The site on this lipoyl-binding domain, from a Pseudomonadota protein, poses a mixed chemical problem. Nonpolar side chains lie among charged ones and exposed backbone groups, so a binder must cover greasy surface without leaving polar atoms stranded.

The target sequence is: MERLAWREPLADGTAALTKEELMDLEITVPDLGEESPEATFVGWLKSVGEPVRAGEAIAEVMTQKVNLEVASPADGVLHAQLVEPEQTVAPGAVIGTVRTP

The starting design is an antibody Fv: VH: DVQLQESGPSLVKPSQTLSLTCSVTGDIKYFNELSWIRKFPGNRLEYMGFVIFGRYAVYNPSLKSRISITRDTSKNQYYLDLNSVTTEDTATYYCANTPLGYWGQGTLVTVSA VL: DIVLTQSPATLSVTPGNSVSLSCRASQSVSYYLHWYQQKSHESPRLLIKYISRRVSGIPSRFSGSGSGTDFTLSINSVETEDFGMYFCQQDYSGLTTFGGGTKLEIK

Computed backbone of the complex, before any changes:
């Protein structure tokens, strides 16, 4: 108890809590909307560890007709990148995760 | 690249608190979580817990009553405190950022009367 | 807790031959299964994340496969630098756990 308080000035904004459940939410390829059964993964717009907000574009995929942005499902941090550029992805495929508090 | 370095005592007596520091240097732009992992004699690895976003901690339930993982924002240092240690807590302790794949060198802590 | 069981505990191989290391989970871990290498007196080194994603800098002779509860790390044409301990790790739910390890040693 005293060692923790000595080591960390509370006014410094540093805190550790045991209360919160951490969630990893899947990032999925959206409905491509057309007869395209698959897309090519173009690349990540965010790095692992980078903060993201719900709805923010975090990756890009390409169909035969258009490029589509893949949005973050939540506020959090980009945690996993499961795919690389030029890989084929289908609607609903999990391409990564966002880690939320 | 990111470098992690554990520091602290190598010998702790039973019933005392084990306190370790992890110092983080290098390109820390997206370094937002820090884990503590230990390896027992016999090569068994145990995930102890981590802190994320500089404020939220998740602990192994088997350690939850004894463990605290915290961060000092001014020094970019992370701390492990493990209360009421016994000889069963003798292990090599690592700090790590597992999503980015960075691990410290590890520090052996022996708990002995 | 999700228990990861690695087999065999020890695997002896002559350099140049290929090997497969098994990791079985007590319940599904989906794709949240990772592989580490740990050589004597070194820290764990992440080889493969999310079943099959090689980490940058890891030689292509390492590959991962599997799904759900059954996972395999394959090393094609083992080199002398590959000997050491191999661990699987899951982070599917709350508590991260590690397998007991497979020791890869020279025959």
């Amino acid at each position: 108890m005293e060692r923790l308080a000595w080591r960390e000035p509370l006014a410094d904004g540093t805190a550790a809590l045991t209360k919160e459940e951490l969630m990893d939410l899947e990032i999925t390829v959206p409905d491509l909307g057309e007869e395209s059964p698959e897309a090519t993964f173009v690349g990540w717009l965010k790095s692992v560890g980078e903060p993201v907000r719900a709805g923010e574009a975090i990756a890009e995929v390409m169909t035969q007709k258009v490029n589509l942005e893949v949005a973050s499902p939540a506020d959090g941090v980009l945690h996993a990148q499961l795919v690389e550029p030029e890989q084929t992805v289908a609607p609903g495929a999990v391409i990564g995760t966002v880690r939320t508090p | 690249d990111v470098q992690l370095q554990e520091s602290g005592p190598s010998l702790v007596k039973p019933s005392q608190t084990l306190s370790l520091t992890c110092s983080v240097t290098g390109d820390i732009k997206y370094f937002n979580e820090l884990s503590w992992i230990r390896k027992f004699p016999g090569n068994r690895l145990e995930y102890m817990g981590f802190v994320i976003f500089g404020r939220y901690a998740v602990y192994n339930p088997s350690l939850k009553s004894r463990i605290s993982i915290t961060r000092d924002t001014s020094k970019n240092q992370y701390y492990l405190d493990l209360n009421s240690v016994t000889t069963e807590d003798t292990a090599t302790y690592y700090c790590a950022n597992t999503p980015l794949g960075y691990w410290g060198q590890g520090t052996l802590v022996t708990v002995s009367a | 807790d999700i228990v990861l069981t690695q087999s065999p505990a020890t695997l002896s191989v002559t350099p140049g031959n290929s090997v497969s290391l098994s990791c079985r989970a007590s319940q599904s871990v989906s794709y949240y299964l990772h592989w580490y290498q740990q050589k004597s007196h070194e820290s764990p080194r992440l080889l493969i994340k999310y079943i099959s994603r090689r980490v940058s800098g890891i030689p292509s002779r390492f590959s991962g496969s599997g799904s759900g509860t059954d996972f395999t790390l394959s090393i094609n044409s083992v080199e002398t630098e590959d000997f050491g301990m191999y661990f699987c790790q899951q982070d599917y739910s709350g508590l991260t756990t590690f397998g007991g390890g497979t020791k890869l040693e020279i025959k």

Numbering is sequential along each chain. Antibody residues are marked heavy or light, and unmarked residues belong to the target. Each variant is built on, and compared with, the best design so far, the incumbent. All structures and binding effects here are inferred by computation, not observed.

## Arginine at light 32

What does light Y32R do in CDR-L1? It is predicted to impair binding. The tyrosine rests against Thr97, and with arginine the complex has no reliable placement. A long, positive side chain may be awkward this close to Arg99.

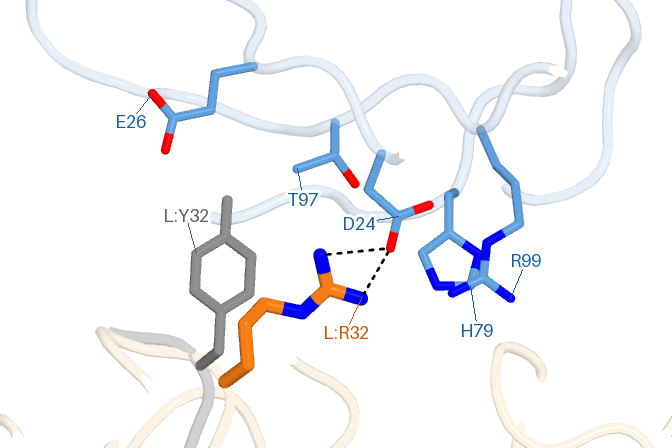
Light Y32R near Asp24, Thr97 and Arg99, with the old side chain gray, the new one orange and target residues blue. Each close-up shows one of several predicted models, with close polar atoms joined by dashes; a bond that most other predictions lack is treated as absent in the text.

## Glycine at heavy 30

How does heavy Y30G fare in CDR-H1? The predicted effect is negative. The tyrosine covers Ser47, Gly49 and Glu50 and hydrogen-bonds to Glu50. Glycine has no side chain to offer and may loosen the loop, and the binding arrangement becomes uncertain.

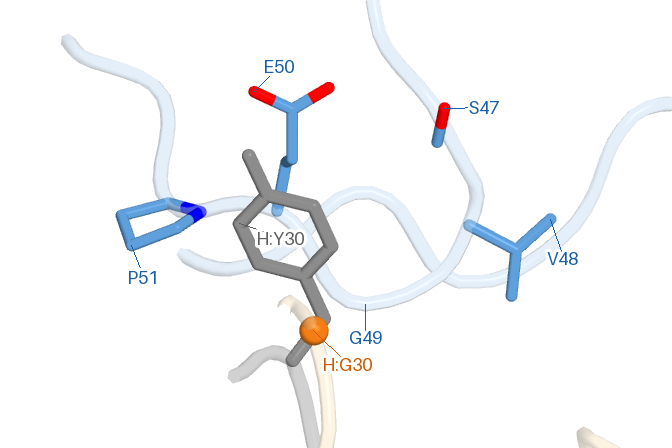
Heavy Y30G beside Ser47, Gly49 and Glu50.

## Asparagine at heavy 99

What follows from heavy P99N in CDR-H3? This variant is expected to be a stronger binder and becomes the incumbent. Proline merely leans on His79, whereas asparagine also hydrogen-bonds to its backbone and side chain, probably explaining the gain. As the antibody shifts, heavy Tyr30 reaches Pro51 and heavy Ile52 reaches Leu22, while light Tyr32 eases off Thr97.

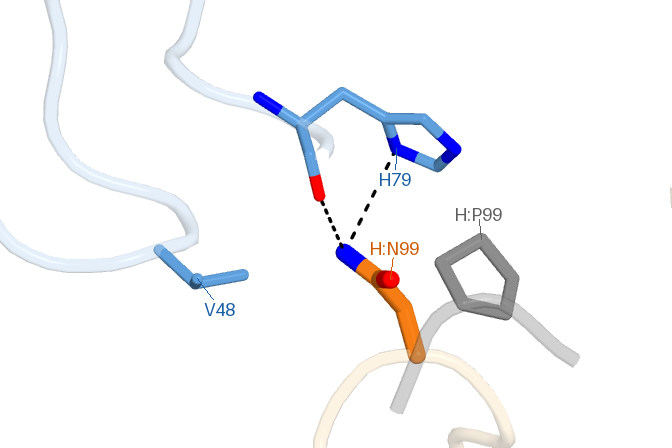
Heavy P99N beside Val48 and His79.

## Aspartate at heavy 99

And heavy N99D? It is predicted to be damaging. Aspartate keeps the hydrogen bond to the His79 side chain but loses the backbone bond and the snug fit, and the pose moves. Its carboxylate cannot donate a hydrogen bond as the amide can, a likely cause.

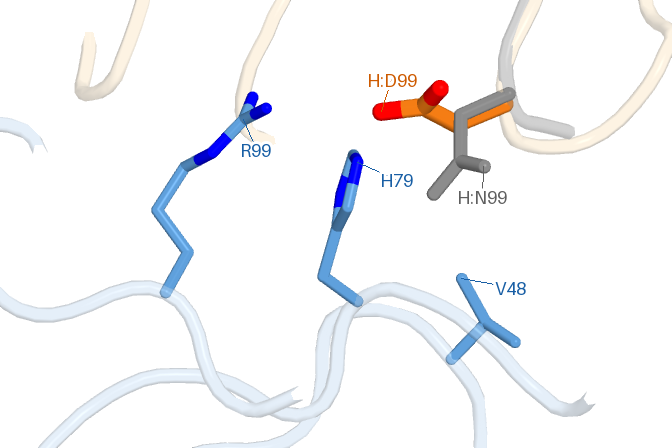
Heavy N99D near Val48, His79 and Arg99.

## Isoleucines, glutamine and aspartate

What comes of heavy N32I + A57I with light Y32Q + G94D? A much weaker binder is expected. In the incumbent, heavy Asn32 bonds to the Gly49 backbone, heavy Ala57 pairs its backbone with Ala15 and Leu17, and the light Gly94 backbone bonds to Lys19. The variant cannot be placed dependably, and no single replacement can be blamed.

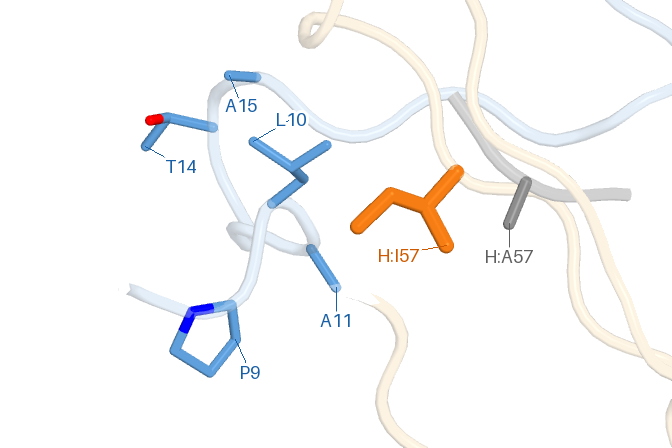
Heavy A57I near Pro9, Thr14 and Ala15.

## CDR-H2 and both third loops

Where does heavy F53L + R55Q + N99H with light T96Y lead? The predicted effect is strongly negative. The replacements affect the heavy Phe53 ring against Val77, Thr100 and Pro101, the heavy Arg55 backbone pairing with Ala15, and the heavy Asn99 bonds to His79. No trustworthy complex emerges to show which matters most.

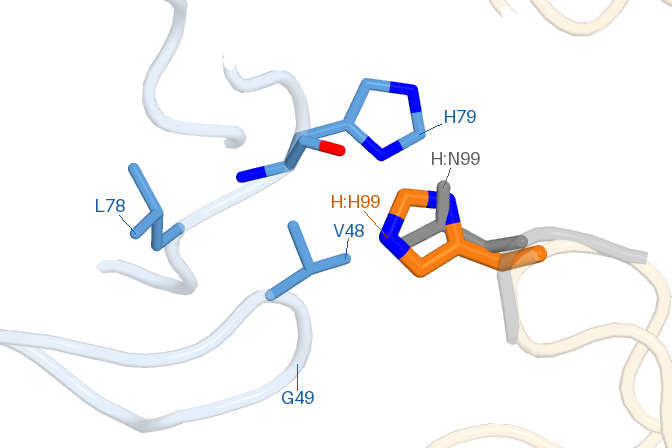
Heavy N99H near Val48, Leu78 and His79.

## Histidine at heavy 56

What about heavy Y56H in CDR-H2? It is predicted to impair binding. Tyrosine spans Leu17 and Pro101, but in the shifted complex histidine meets only Leu17. The smaller, more polar ring seems a poorer cover for these nonpolar residues.

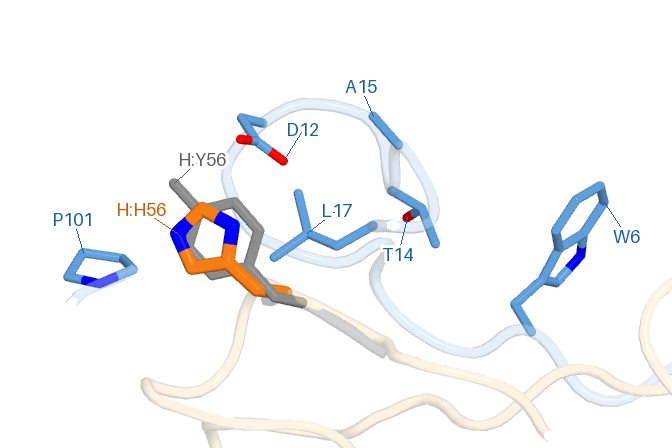
Heavy Y56H with Leu17 and Pro101.

## Serine at heavy 56

How does heavy Y56S compare? The variant is expected to be a weaker binder. Serine only grazes Leu17, and as the antibody moves, heavy Phe53 leaves Val77 and Pro101. A new salt bridge from light Asp91 to Lys19 apparently cannot repay the lost nonpolar contact.

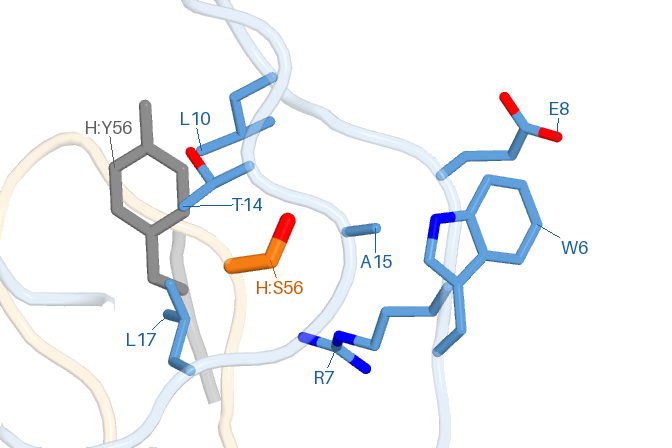
Heavy Y56S near Trp6, Ala15 and Leu17.

## Tyrosine at light 96

What does light T96Y do alone in CDR-L3? It is predicted to be tolerated, with no clear gain, so the incumbent stays. Threonine brushes Lys19 and tyrosine brushes Arg99, so neither engages much. The pose adjusts, adding heavy-chain contacts with Arg7, Leu10 and Ala11 without evident benefit.

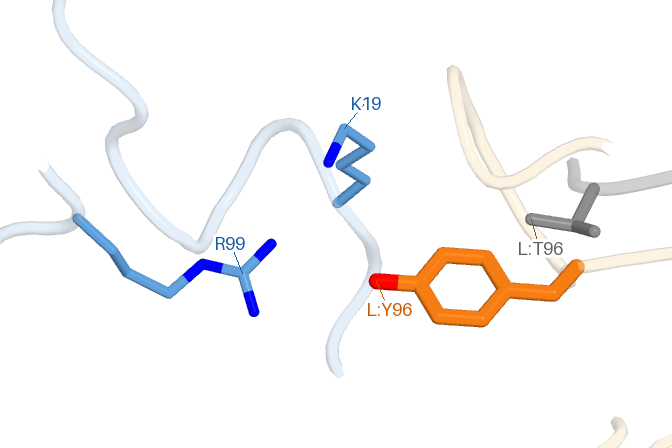
Light T96Y with Lys19 and Arg99.

## Proline at heavy 56

What happens with heavy Y56P? It is predicted to be severely damaging. The ring that covers Leu17 and Pro101 is gone, and no convincing pose remains. Proline also constrains the backbone, which may disrupt the pairing of the neighboring heavy residues with Ala15 and Leu17.

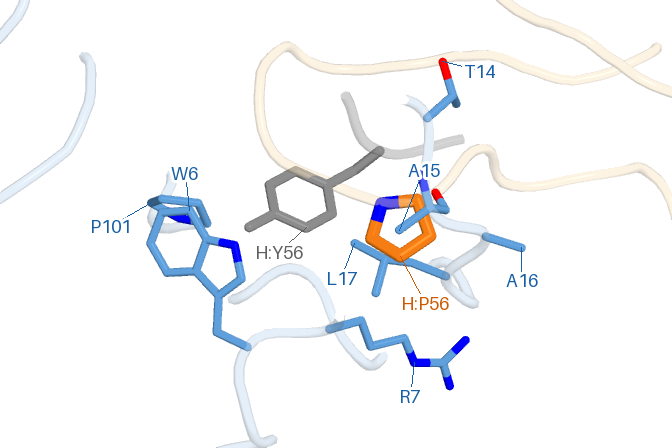
Heavy Y56P, laid onto the incumbent's pose, near Ala15, Leu17 and Pro101.

## Replacements across three loops

How does heavy F53Y + L100M with light Y50N + R54T turn out? The predicted effect is negative. Heavy Tyr53 retains only Val77, heavy Met100 gives up the leucine's contact with Val48, and light Asn50 keeps Leu82 but not Ala80 or Gln81. Light Thr54 gains hydrogen bonds to Glu84, but the shifted complex loses the salt bridge from heavy Glu33 to Arg99. The losses seem collectively to outweigh the gains.

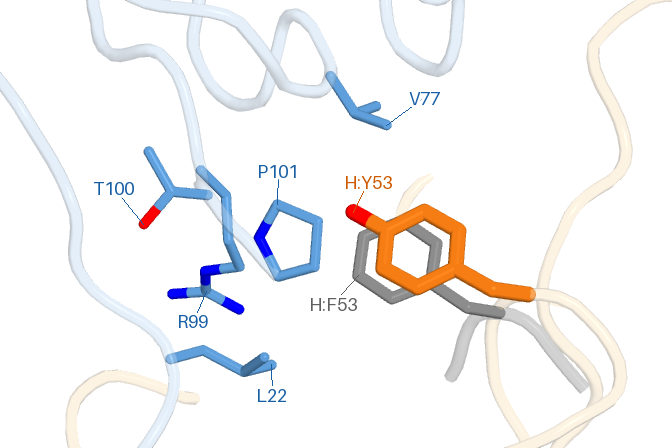
Heavy F53Y near Val77, Thr100 and Pro101.

## Aliphatic residues and serines

What results from heavy I52L + R55I with light G94S + T96S? The combination is predicted to improve binding greatly and becomes the incumbent. Heavy Leu52 keeps Leu22 and trades Arg99 for Val77, while heavy Ile55 lies against Leu17 in place of the arginine's backbone pairing with Ala15. Light Ser94 touches Leu22 and bonds to its backbone, replacing the glycine's bond to Lys19, and light Ser96 makes no lasting contact.

In the new pose, heavy Ala57 pairs with the Lys19 backbone and heavy Phe50 meets Arg99, though heavy Phe53 leaves Pro101. A closer fit along Leu17 to Leu22 is a plausible reason, but the credit belongs to the group.

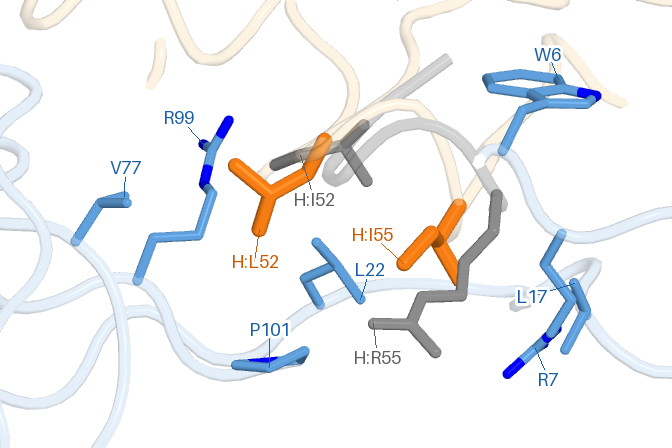
Heavy R55I + I52L with Leu17, Leu22 and Val77.

## Both first loops

What is the effect of heavy Y30N with light Y32A? The pair is predicted to be advantageous and is carried forward. Heavy Asn30 keeps Gly49 and Glu50 but releases Ser47. Light Ala32 gives up Leu82 and Thr97, and light Tyr31 takes over at Thr97. Heavy Asp72 also approaches the like-charged Asp12. These contacts do not readily explain the gain, though they show that neither tyrosine is indispensable.

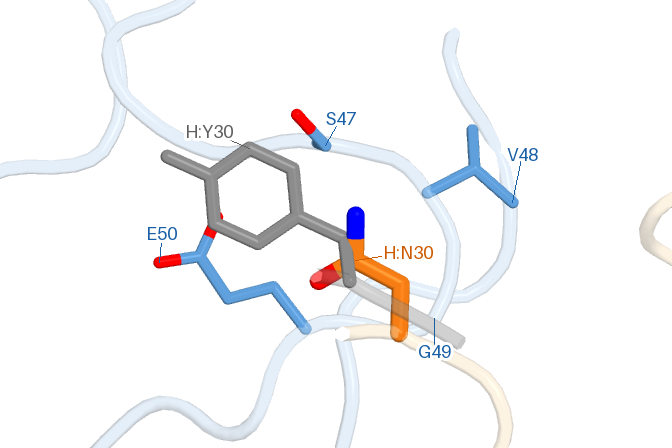
Heavy Y30N beside Ser47, Gly49 and Glu50.

## The light-chain tyrosines

How does light Y31L + Y50F perform? A weaker binder is expected. Light Leu31 holds Leu82 but loses Thr97. Light Phe50 still covers Ala80 and Leu82 but, lacking a hydroxyl, drops the bond to the His79 backbone. Either loss could be responsible.

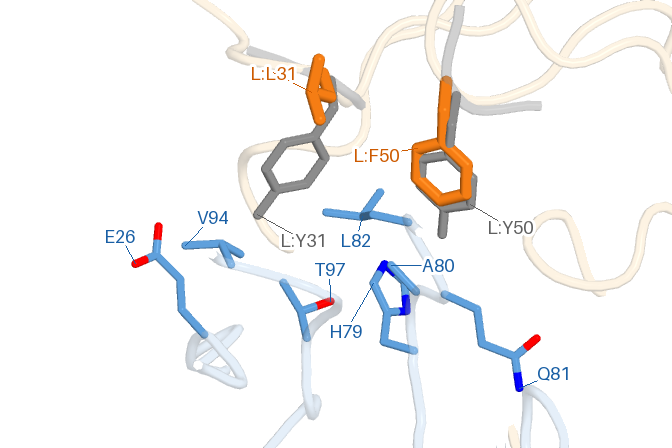
Light Y31L + Y50F near His79, Leu82 and Thr97.

## Glutamate at light 91

What changes with light D91E in CDR-L3? The predicted effect is about neutral, and the incumbent stays. The longer acid keeps the hydrogen bond to His79, fits against that residue and adds a salt bridge to Arg99, while light Tyr31 bonds to Glu26. The cost of removing water from charged groups may cancel these additions.

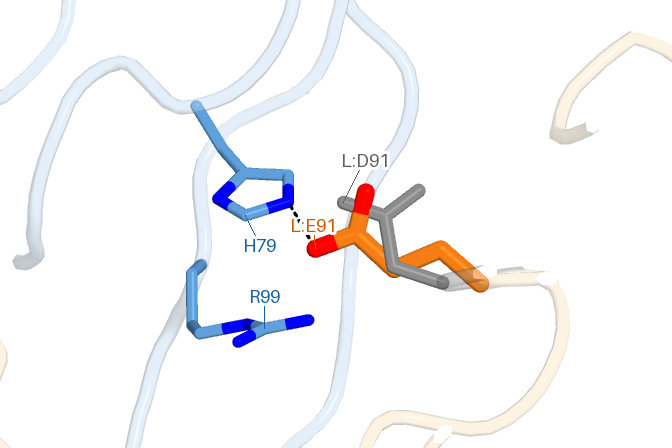
Light D91E with His79 and Arg99.

## Amides and a phenylalanine

What comes of heavy F53Q + N99Q with light Y31N + Y50F? The set is predicted to impair binding sharply. Heavy Gln53 keeps Val77 but loses Trp6 and Pro51, and light Asn31 scarcely reaches Leu82. Heavy Gln99 and light Phe50 both forfeit hydrogen bonds to His79, and the pose shifts. Nonpolar cover and polar anchoring erode together, so their shares cannot be separated.

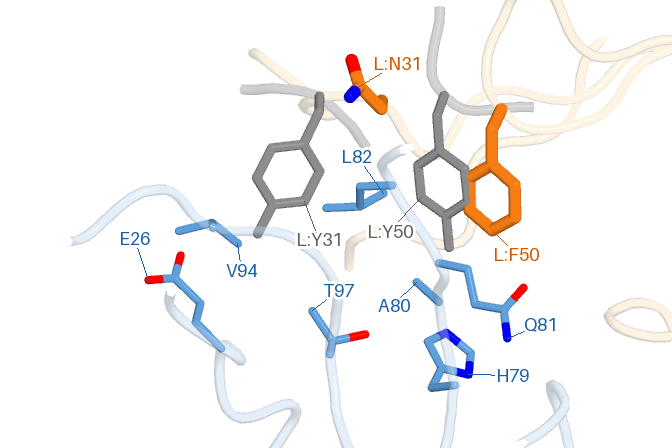
Light Y31N + Y50F near His79, Ala80 and Leu82.

## Leucine at heavy 99

How does heavy N99L fare alone? It is predicted to be damaging. Leucine is close to asparagine in size and touches both Val48 and His79, but its side chain cannot hydrogen-bond. This suggests that polar pairing with His79 is worth more than added nonpolar contact.

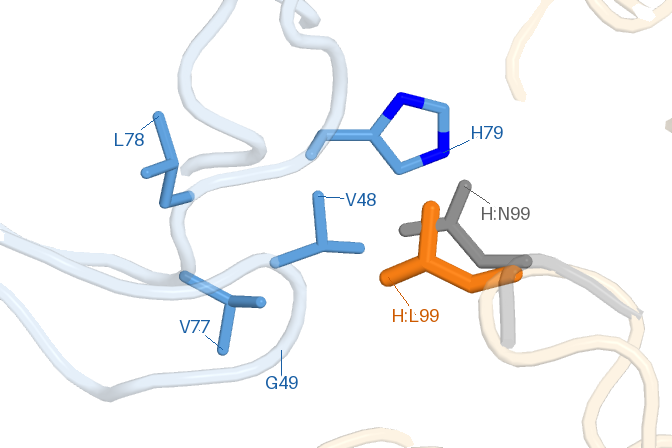
Heavy N99L beside Val48 and His79.

## Heavy 55 and the light loops

What does heavy I55F with light R53K + D91R + S93A bring? The variant is expected to be a far weaker binder. In the incumbent, heavy Ile55 nestles among Arg7, Pro9 and Leu17, light Arg53 engages the Gln81 backbone and Glu84, and light Asp91 bonds to His79. The variant finds no credible pose. Crowding at heavy 55 or a charge reversal near Arg99 could contribute, but neither is tested alone.

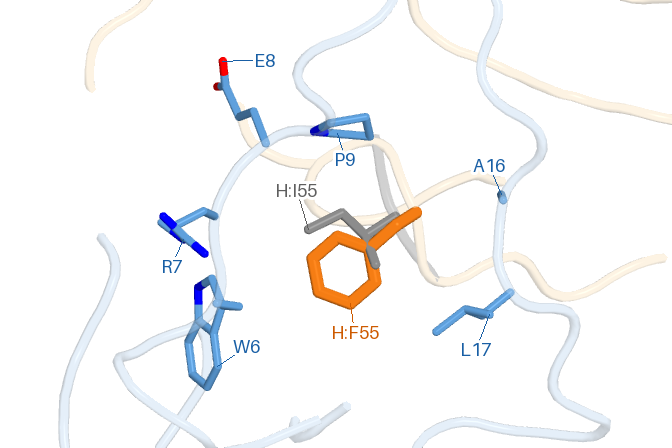
Heavy I55F, laid onto the incumbent's pose, near Arg7, Pro9 and Leu17.

## What the target wants

The best design carries heavy Y30N + I52L + R55I + P99N and light Y32A + G94S + T96S. It has a confidently modelled interface and is expected to be a much stronger binder than the start.

Its sequence is: VH: DVQLQESGPSLVKPSQTLSLTCSVTGDIKNFNELSWIRKFPGNRLEYMGFVLFGIYAVYNPSLKSRISITRDTSKNQYYLDLNSVTTEDTATYYCANTNLGYWGQGTLVTVSA VL: DIVLTQSPATLSVTPGNSVSLSCRASQSVSYALHWYQQKSHESPRLLIKYISRRVSGIPSRFSGSGSGTDFTLSINSVETEDFGMYFCQQDYSSLSTFGGGTKLEIK

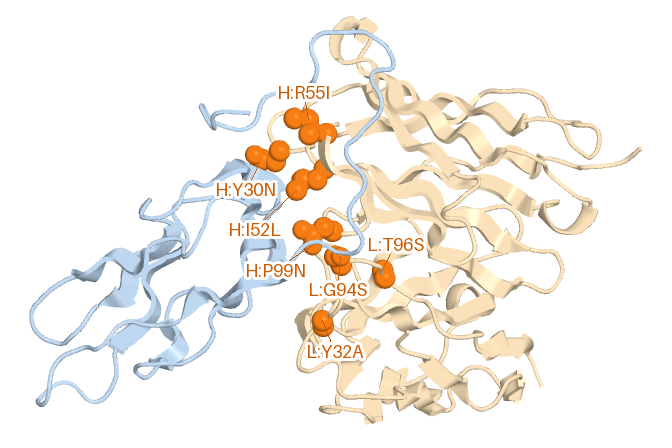
The final complex, with the target pale blue, the binder pale orange and side chains that differ from the start as orange spheres.

The predictions favor precise polar partners for His79. Asparagine at heavy 99 has the clearest support, outdoing proline, aspartate and leucine. The light Tyr50 hydroxyl and an acid of either length at light 91 complete this cluster.

They also favor nonpolar cover from CDR-H2, with tyrosine at heavy 56 and its neighbors' backbone paired along Leu17 to Lys19. Leucine at heavy 52, phenylalanine at heavy 53, isoleucine at heavy 55, serine at light 94 and tyrosine at light 31 belong to the preferred design, though they are tested only in groups. Salt bridges from heavy Glu33 to Arg99 and light Arg53 to Glu84 round out the interface, while light 96 appears permissive.

The predictions argue against glycine at heavy 30, arginine at light 32, and histidine, serine or especially proline at heavy 56. Extra contacts alone bring no assured gain, particularly when they cost hydrogen bonds to His79.